# Nanobody substitutions at the surface of SDZ-33

The surface this nanobody covers has two parts: a largely hydrophobic helical patch and a neighbouring strand whose backbone is available for hydrogen bonding. Both belong to the F-box associated domain-containing protein SDZ-33 of Caenorhabditis elegans.

Target sequence: MATVPFPILCLPDFVLQKSLKLMGVVEHLCLSILSKNIKQLIATLKGYPKCFSFKFVPFTSLTVVGERFKHFSFRFDIDESSQNANLRSYTDEGTYITLTVPGFTVKHWIEHVAYVLCRNNSIKLVLWEPNIDEVYEIVKDMRTVEVVIVSSEIQSCHLLKLFPSLRYLGVYKAPISAQILTYNLLHLEVKTKVTLNDILISNCSNFSISGNDVSDKELNFFMRSWIKGSNPRLTKFYIRNSLRVRDPYLETVLFQNIDYIETHKKIYWRTFEISRPDGTKADVMWDPLYNSYFNMTVQH

Starting nanobody sequence: QVQLVESGGGLVQPGGSLRLSCAASGFTFSSSIMTWVRQAPGKGPEWIAVISSGISMQRVDSTKGRFTISRDNAKNTLYLQMTSLKPEDTALYYCAKGIPWWQHYMDYRGPGTQVTVSS

Here is the predicted structure of the unmutated complex.
Amino acid sequence: MATVPFPILCLPDFVLQKSLKLMGVVEHLCLSILSKNIKQLIATLKGYPKCFSFKFVPFTSLTVVGERFKHFSFRFDIDESSQNANLRSYTDEGTYITLTVPGFTVKHWIEHVAYVLCRNNSIKLVLWEPNIDEVYEIVKDMRTVEVVIVSSEIQSCHLLKLFPSLRYLGVYKAPISAQILTYNLLHLEVKTKVTLNDILISNCSNFSISGNDVSDKELNFFMRSWIKGSNPRLTKFYIRNSLRVRDPYLETVLFQNIDYIETHKKIYWRTFEISRPDGTKADVMWDPLYNSYFNMTVQH
Amino acid sequence: QVQLVESGGGLVQPGGSLRLSCAASGFTFSSSIMTWVRQAPGKGPEWIAVISSGISMQRVDSTKGRFTISRDNAKNTLYLQMTSLKPEDTALYYCAKGIPWWQHYMDYRGPGTQVTVSS
Repeated sequence: MATVPFPILCLPDFVLQKSLKLMGVVEHLCLSILSKNIKQLIATLKGYPKCFSFKFVPFTSLTVVGERFKHFSFRFDIDESSQNANLRSYTDEGTYITLTVPGFTVKHWIEHVAYVLCRNNSIKLVLWEPNIDEVYEIVKDMRTVEVVIVSSEIQSCHLLKLFPSLRYLGVYKAPISAQILTYNLLHLEVKTKVTLNDILISNCSNFSISGNDVSDKELNFFMRSWIKGSNPRLTKFYIRNSLRVRDPYLETVLFQNIDYIETHKKIYWRTFEISRPDGTKADVMWDPLYNSYFNMTVQH
Repeated sequence: QVQLVESGGGLVQPGGSLRLSCAASGFTFSSSIMTWVRQAPGKGPEWIAVISSGISMQRVDSTKGRFTISRDNAKNTLYLQMTSLKPEDTALYYCAKGIPWWQHYMDYRGPGTQVTVSS
């Protein structure tokens, strides 16, 4: 492979690789659309960290998540008549650019970005009020969809059929269905109203609830039910209450009729251990000062 | 042997339009990445737009989307369509062979065409 001293003509692949490793994600994307040889080189670049996931907000934006929590956001500029889309971004130096590839739609951009920047990564979908079938047509041939965030009503059965590899589900605005609650999720995050019964029937491993007011009496019932064997797959349970309610009898209500060992006592947090009859143990942490959270972690 | 010759500059009033041309010879134009660059008096060079076949990239922060790059491979000619011109667009405009932020592409450029926007 000949070394060419002119930057315009041609460089050996190893010189080109060194130059590329000095550039950022946006520069890689820019170069990848200008030259097919450079596209391939960036996609197969060894010894260079790749972004491990990306977030797709249908018809709005694409965010690539890299190492050390670096995020690179791209906004779609879509021509509704042709469905052609331009991609807009800022460089590291603050230069605002528009990228144009004739005939590229949103689907073409997702495929290109995933190929060049984010090999073998899961897609995170953030669904505001989209036609889920239209979104599925965009992503169905790409990567496994393992993470979905829903901020609108969507048919639970249909969602689960379209994304059978789903492991993490966030439900932010719509009522949560029994189908979702009982689904075998790794993580369920809820920012909409849930009842005690919803908690008891859930089958996820990690359950996070915020923006709800789950009473200490309800948490007591949940813990007593867990001791008797409810929620057999649960490993982590977290609640952040939306309102802070101070009750001078809080500890008495929370642990009523529960055998426990207090393992840590501080002004701003307390830790307890509870057990099932089979010897399975869980650590419970709560905020005795403001009653702002409850955390239960099942021991291995 | 690379030759790039710009034309189409001149004096224009604010709000006017110009179309710059760059005639290319001495290399395979159709397979080359081409760039428009401008240099205002007392300032460093500023790349404006890049084109490769039909794939383009344009700078928006300084041009506000008013400039469009295109090419005609049959005529070996690069174009810059400029609209809604403002006094701050006054500069020497030249075309260059290569990618603007990489490898200091300025080694293969034309002498430029002056654009002056003044009332």

All structures and binding outcomes here are computational estimates, and none has been measured.

In the starting model, binder Ile33, Val50, Ser52 and Met57 gather around target Leu34. The binder's CDR2 and adjoining framework run along target Thr95 to Thr100, while its CDR3 covers target Leu31. Each trial modifies the parent sequence, meaning the best design so far.

## 1. Met57Tyr

Swapped into the parent sequence, Met57Tyr is predicted to impair binding severely. In CDR2, Met57 lies against target Cys30, Leu34 and Leu99, where helix and strand meet. The tyrosine variant cannot be placed reliably, so its contacts are unknown. A rigid ring may be too bulky for a space that accepts flexible methionine. Met57 stays.

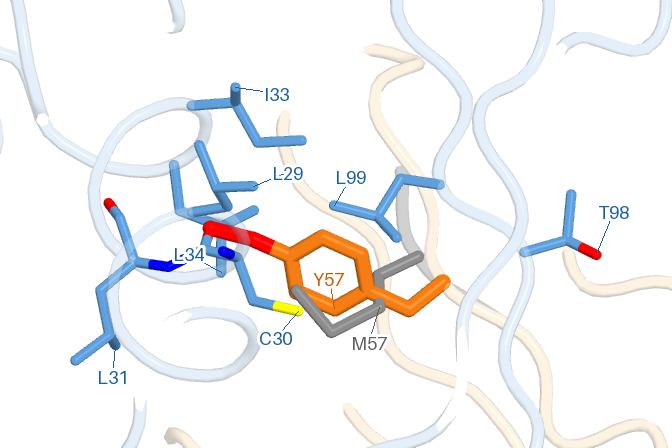
Met57Tyr near target Cys30, Leu34 and Leu99, with the old side chain gray, the new one orange and target residues blue. Only one of the repeated predictions is pictured each time, with dashes for its possible hydrogen bonds; the text goes by what most predictions agree on, which may be fewer bonds.

## 2. Trp101Lys

The predicted affinity conferred by Trp101Lys trails far behind that of the parent sequence. The CDR3 tryptophan rests on target Cys30 and Leu31, whereas lysine yields no dependable model of the complex. Exchanging a broad ring for a charged chain probably leaves this patch poorly covered. The substitution is dropped.

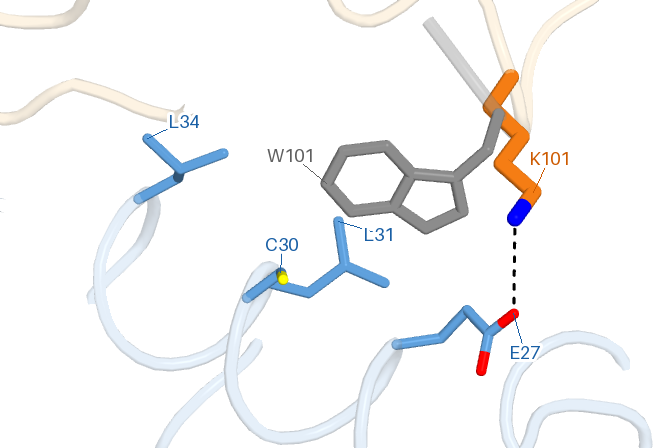
Trp101Lys beside target Glu27, Cys30, Leu31 and Leu34.

## 3. Trp102Tyr

Against the parent sequence, the Trp102Tyr variant loses on computed affinity. Trp102, also in CDR3, contacts target Leu16, Ser19, Met23 and Leu31. With tyrosine the binder shifts, and the ring meets target Pro7, Ile8 and Leu11 instead. Binder Ile33 gains target Phe6, but binder Ile99 loses target Leu31. The new contacts apparently fail to replace the old ones, and the parent is unchanged.

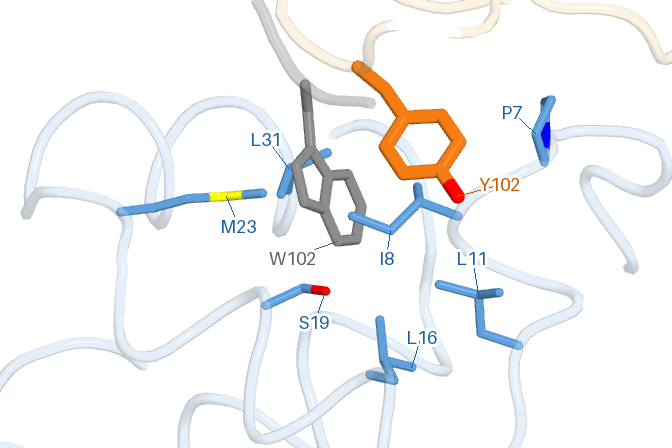
Trp102Tyr with target Pro7, Ile8, Leu11, Leu16, Met23 and Leu31.

## 4. Trp102Phe

The modelled grip of the Trp102Phe variant on the target tightens. Phenylalanine keeps target Met23 and Leu31 while giving up Leu16 and Ser19, so added contact does not explain the gain. The smaller nonpolar ring may simply settle more comfortably against the helices. Phe102 enters the parent sequence.

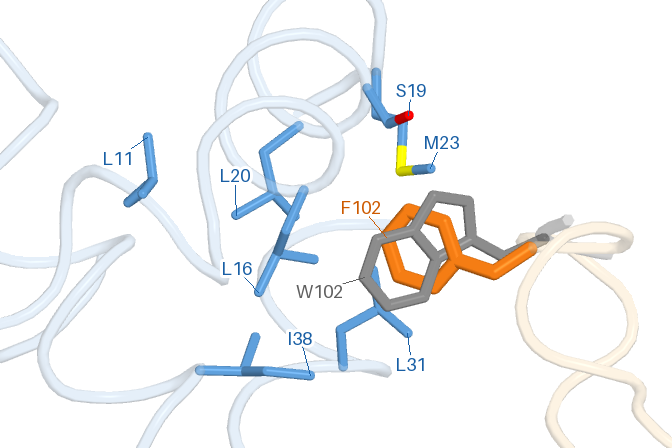
Trp102Phe among target Leu16, Ser19, Met23 and Leu31.

## 5. Gly54Arg

Introduced into the parent sequence, Gly54Arg sharply impairs predicted binding. Gly54 in CDR2 only grazes target Thr100 and Pro102, and the arginine variant has no trustworthy placement, so contacts say little. The loop may need glycine's backbone freedom, or it may lack room for a long charged side chain. Glycine is retained.

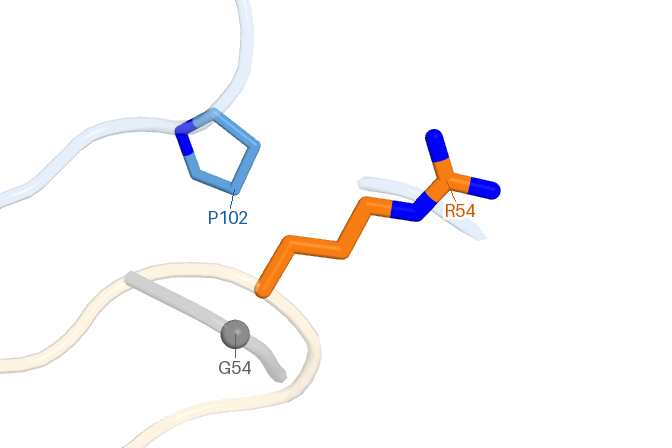
Gly54Arg next to target Pro102.

## 6. Trp101Glu

The affinity expected from Trp101Glu falls far below that of the parent sequence. Binder Trp101 now lies against target Glu27 and Cys30, and glutamate gives no convincing bound arrangement. Repulsion from target Glu27 could contribute, but lysine also fares badly, so losing the ring for a charged chain is the likelier shared cause. Trp101 remains.

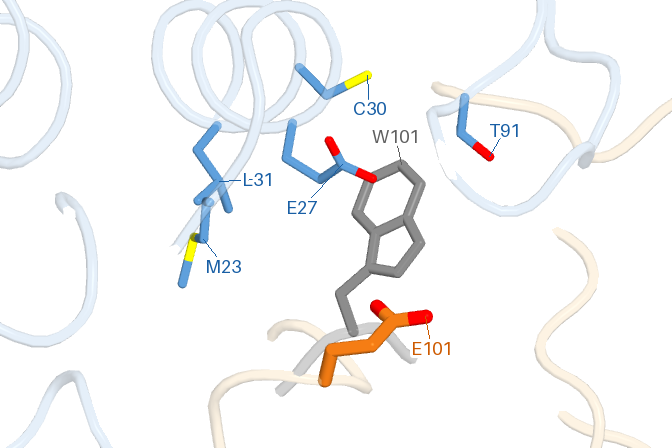
Trp101Glu with target Met23, Glu27, Cys30 and Leu31.

## 7. Gln58Val

Compared with the parent sequence, the Gln58Val variant wins on predicted affinity. Gln58 in CDR2 forms a backbone hydrogen bond with target Thr98. Valine instead nestles among target Cys30, Ile33, Leu34 and Ile97 as the binder repositions. Binder Ser56 trades its backbone bond with target Thr100 for a hydrogen bond to the backbone of target Ile33, and binder Ile55 moves from target Ile33 and Val101 to Pro102.

Burying a compact hydrophobic side chain between helix and strand plausibly drives the gain. Val58 is carried forward with Phe102.

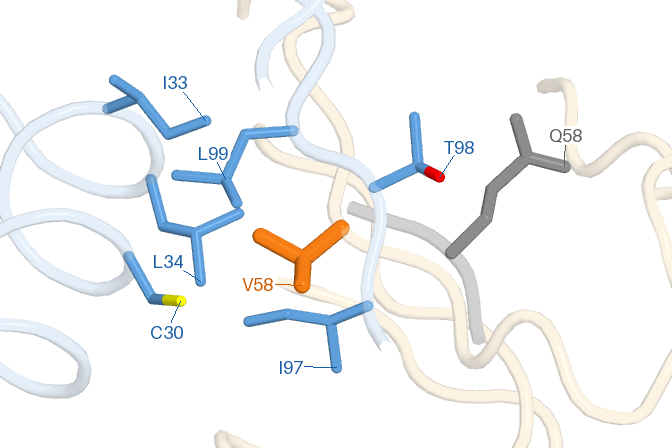
Gln58Val, with the old binder overlaid on the new pose, near target Cys30, Ile33, Leu34, Ile97 and Thr98.

## 8. Ile33Phe

The computed grip of the Ile33Phe variant loosens. In CDR1, binder Ile33 touches target Leu34, and phenylalanine adds target Phe6, Leu9 and Ser35. Elsewhere, however, binder Asp61 loses its salt bridge to target Arg88 and its packing against target Tyr96. The larger ring may gain local contact at the expense of the fit along the strand. Isoleucine stays.

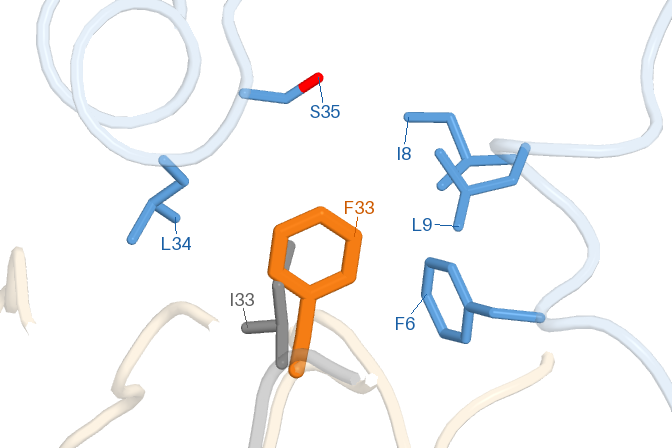
Binder Ile33Phe facing target Phe6, Leu9, Leu34 and Ser35.

## 9. Ile55Ser and Phe102Tyr

Placed together in the parent sequence, Ile55Ser and Phe102Tyr leave predicted binding essentially unaltered. Binder Ile55 leans on target Pro102, whereas serine only skims that region. Tyr102 keeps target Leu16 and adds Ser19, but loses Met23 and Leu31.

The hydroxyl may draw the ring toward more polar surroundings. Tyrosine is tolerated here, unlike in trial 3, but both the parent and the accompanying substitution differ, so its own effect is unresolved. Neither substitution is kept.

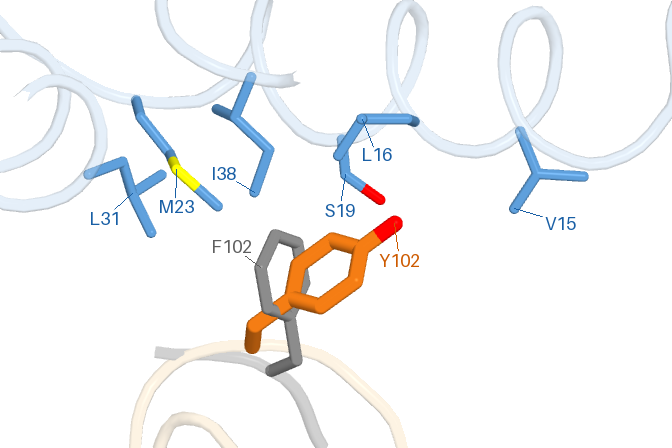
Phe102Tyr near target Leu16, Ser19, Met23 and Leu31.

## 10. Ile33Met and Ile55Trp

The modelled affinity conferred by Ile33Met with Ile55Trp roughly equals that of the parent sequence. Methionine retains target Leu34 and reaches Leu9 and Ser35. Tryptophan, despite its size, makes only glancing contact with target Thr100 and Pro102. Binder Asp61 again loses its salt bridge to target Arg88, so that loss need not always lower predicted affinity. Gains and losses may cancel, and the parent stands.

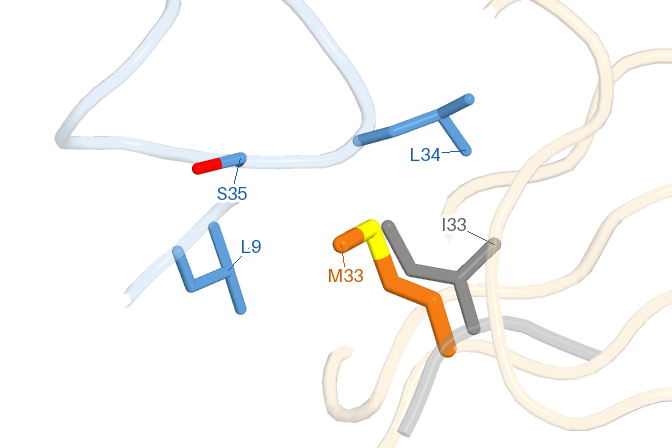
Binder Ile33Met beside target Leu9, Leu34 and Ser35.

## 11. Ile55Asp and Met57Thr

Against the parent sequence, the variant with Ile55Asp and Met57Thr wins narrowly on computed affinity. Asp55 gives up isoleucine's packing against target Pro102 and sits at the fringe of the interface. Thr57 loses methionine's packing against target Thr100 but preserves the backbone hydrogen bond to it.

With binder Val58 now occupying the hydrophobic junction, smaller polar residues may suit these positions. Neither substitution can be credited alone, and both join the parent sequence.

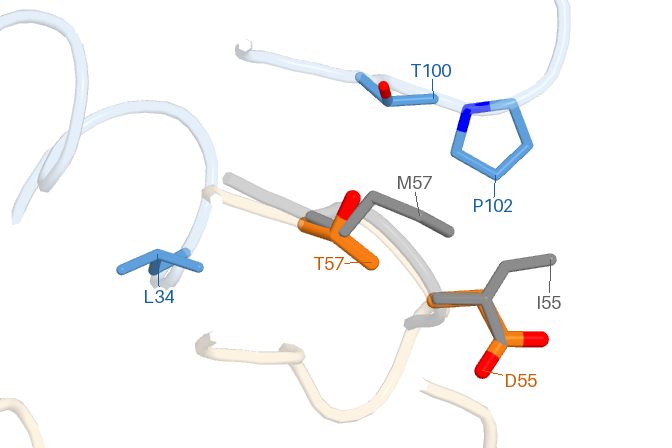
Met57Thr and Ile55Asp with target Leu34, Thr100 and Pro102.

## 12. Ile99Tyr

The predicted grip of the Ile99Tyr variant neither tightens nor loosens appreciably. Ile99 in CDR3 contacts target Leu31, and tyrosine extends this to Leu34, Ser35 and Ile38, while binder Val60 loses target Thr95. There seems to be room for a ring, though the contacts do not explain why wider coverage brings no benefit. Ile99 is retained.

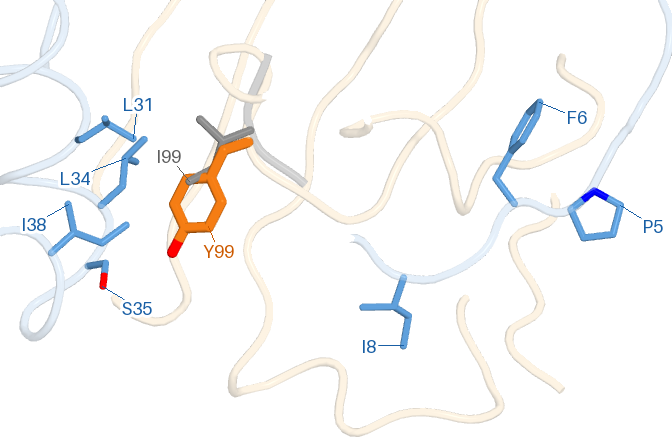
Ile99Tyr against target Leu31, Leu34, Ser35 and Ile38.

## 13. Trp101His and Tyr105Trp

Swapped into the parent sequence, Trp101His and Tyr105Trp make little difference to expected binding. The binder shifts, and its residue 101 leaves target Glu27 and Cys30 for Val4 and Pro7. Binder residue 105, also in CDR3, has no consistent target contact in either form. Binder Asp61 loses its backbone bond to target Tyr96, while framework Lys43 and Trp47 engage the target's N-terminus, perhaps compensating. The pair is not carried forward.

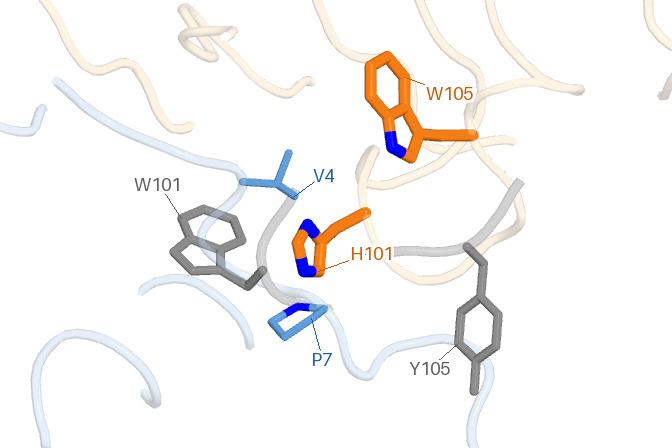
Trp101His and Tyr105Trp, with the old binder overlaid on the new pose, alongside target Val4 and Pro7.

## 14. Val50Gln and Tyr105Leu

The affinity predicted for Val50Gln with Tyr105Leu trails that of the parent sequence by a wide margin. Val50 in CDR2 sits against target Leu34, while binder Tyr105 has no stable partner on the target. The variant cannot be positioned with confidence. A polar amide beside target Leu34 is a plausible cause, but leucine could also disturb the shape of CDR3. Both are dropped.

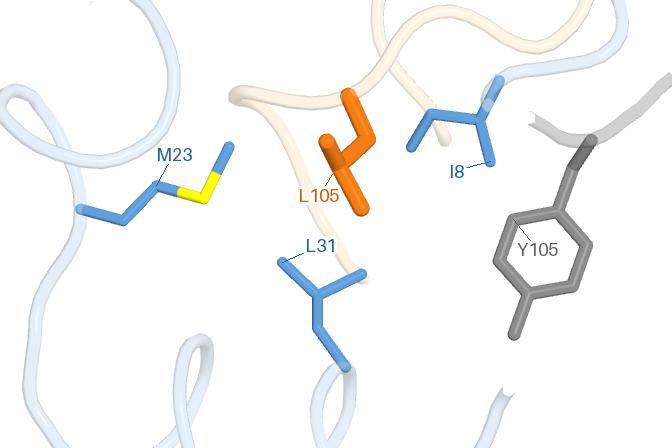
Tyr105Leu, with the old binder overlaid on the new pose, shown with target Ile8, Met23 and Leu31.

## What the predictions favor

The best design is that of trial 11, carrying Ile55Asp, Met57Thr, Gln58Val and Trp102Phe. Its interface is modelled with confidence, and its predicted binding is far better than that of the start.

Final sequence: QVQLVESGGGLVQPGGSLRLSCAASGFTFSSSIMTWVRQAPGKGPEWIAVISSGDSTVRVDSTKGRFTISRDNAKNTLYLQMTSLKPEDTALYYCAKGIPWFQHYMDYRGPGTQVTVSS

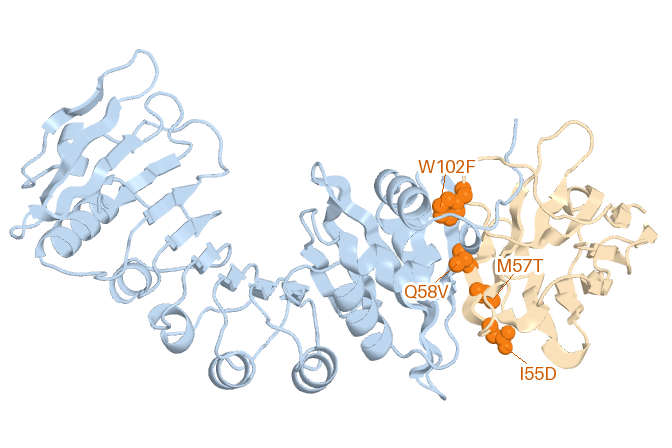
The final complex, with the target pale blue, the binder pale orange and side chains that differ from the start as orange spheres.

On the helical patch, the predictions favor compact hydrophobic side chains around target Leu34, supplied by binder Ile33, Val50 and Val58. In CDR3 they favor Phe102 against target Leu16, Met23 and Leu31, and an aromatic residue at 101, where tryptophan covers target Glu27 and Cys30.

Along the strand, binder Thr57, Arg59 and Asp61 pair through their backbones with target Thr100, Thr98 and Tyr96, and Asp61 adds a salt bridge to target Arg88. With Val58 in place, binder positions 55 and 57 can be small and polar.

The predictions disfavor lysine or glutamate at binder position 101, arginine at 54, phenylalanine at 33, tyrosine at 57 in the starting arrangement, and Val50Gln combined with Tyr105Leu. Larger side chains that merely touch more of this target bring no dependable gain in predicted affinity.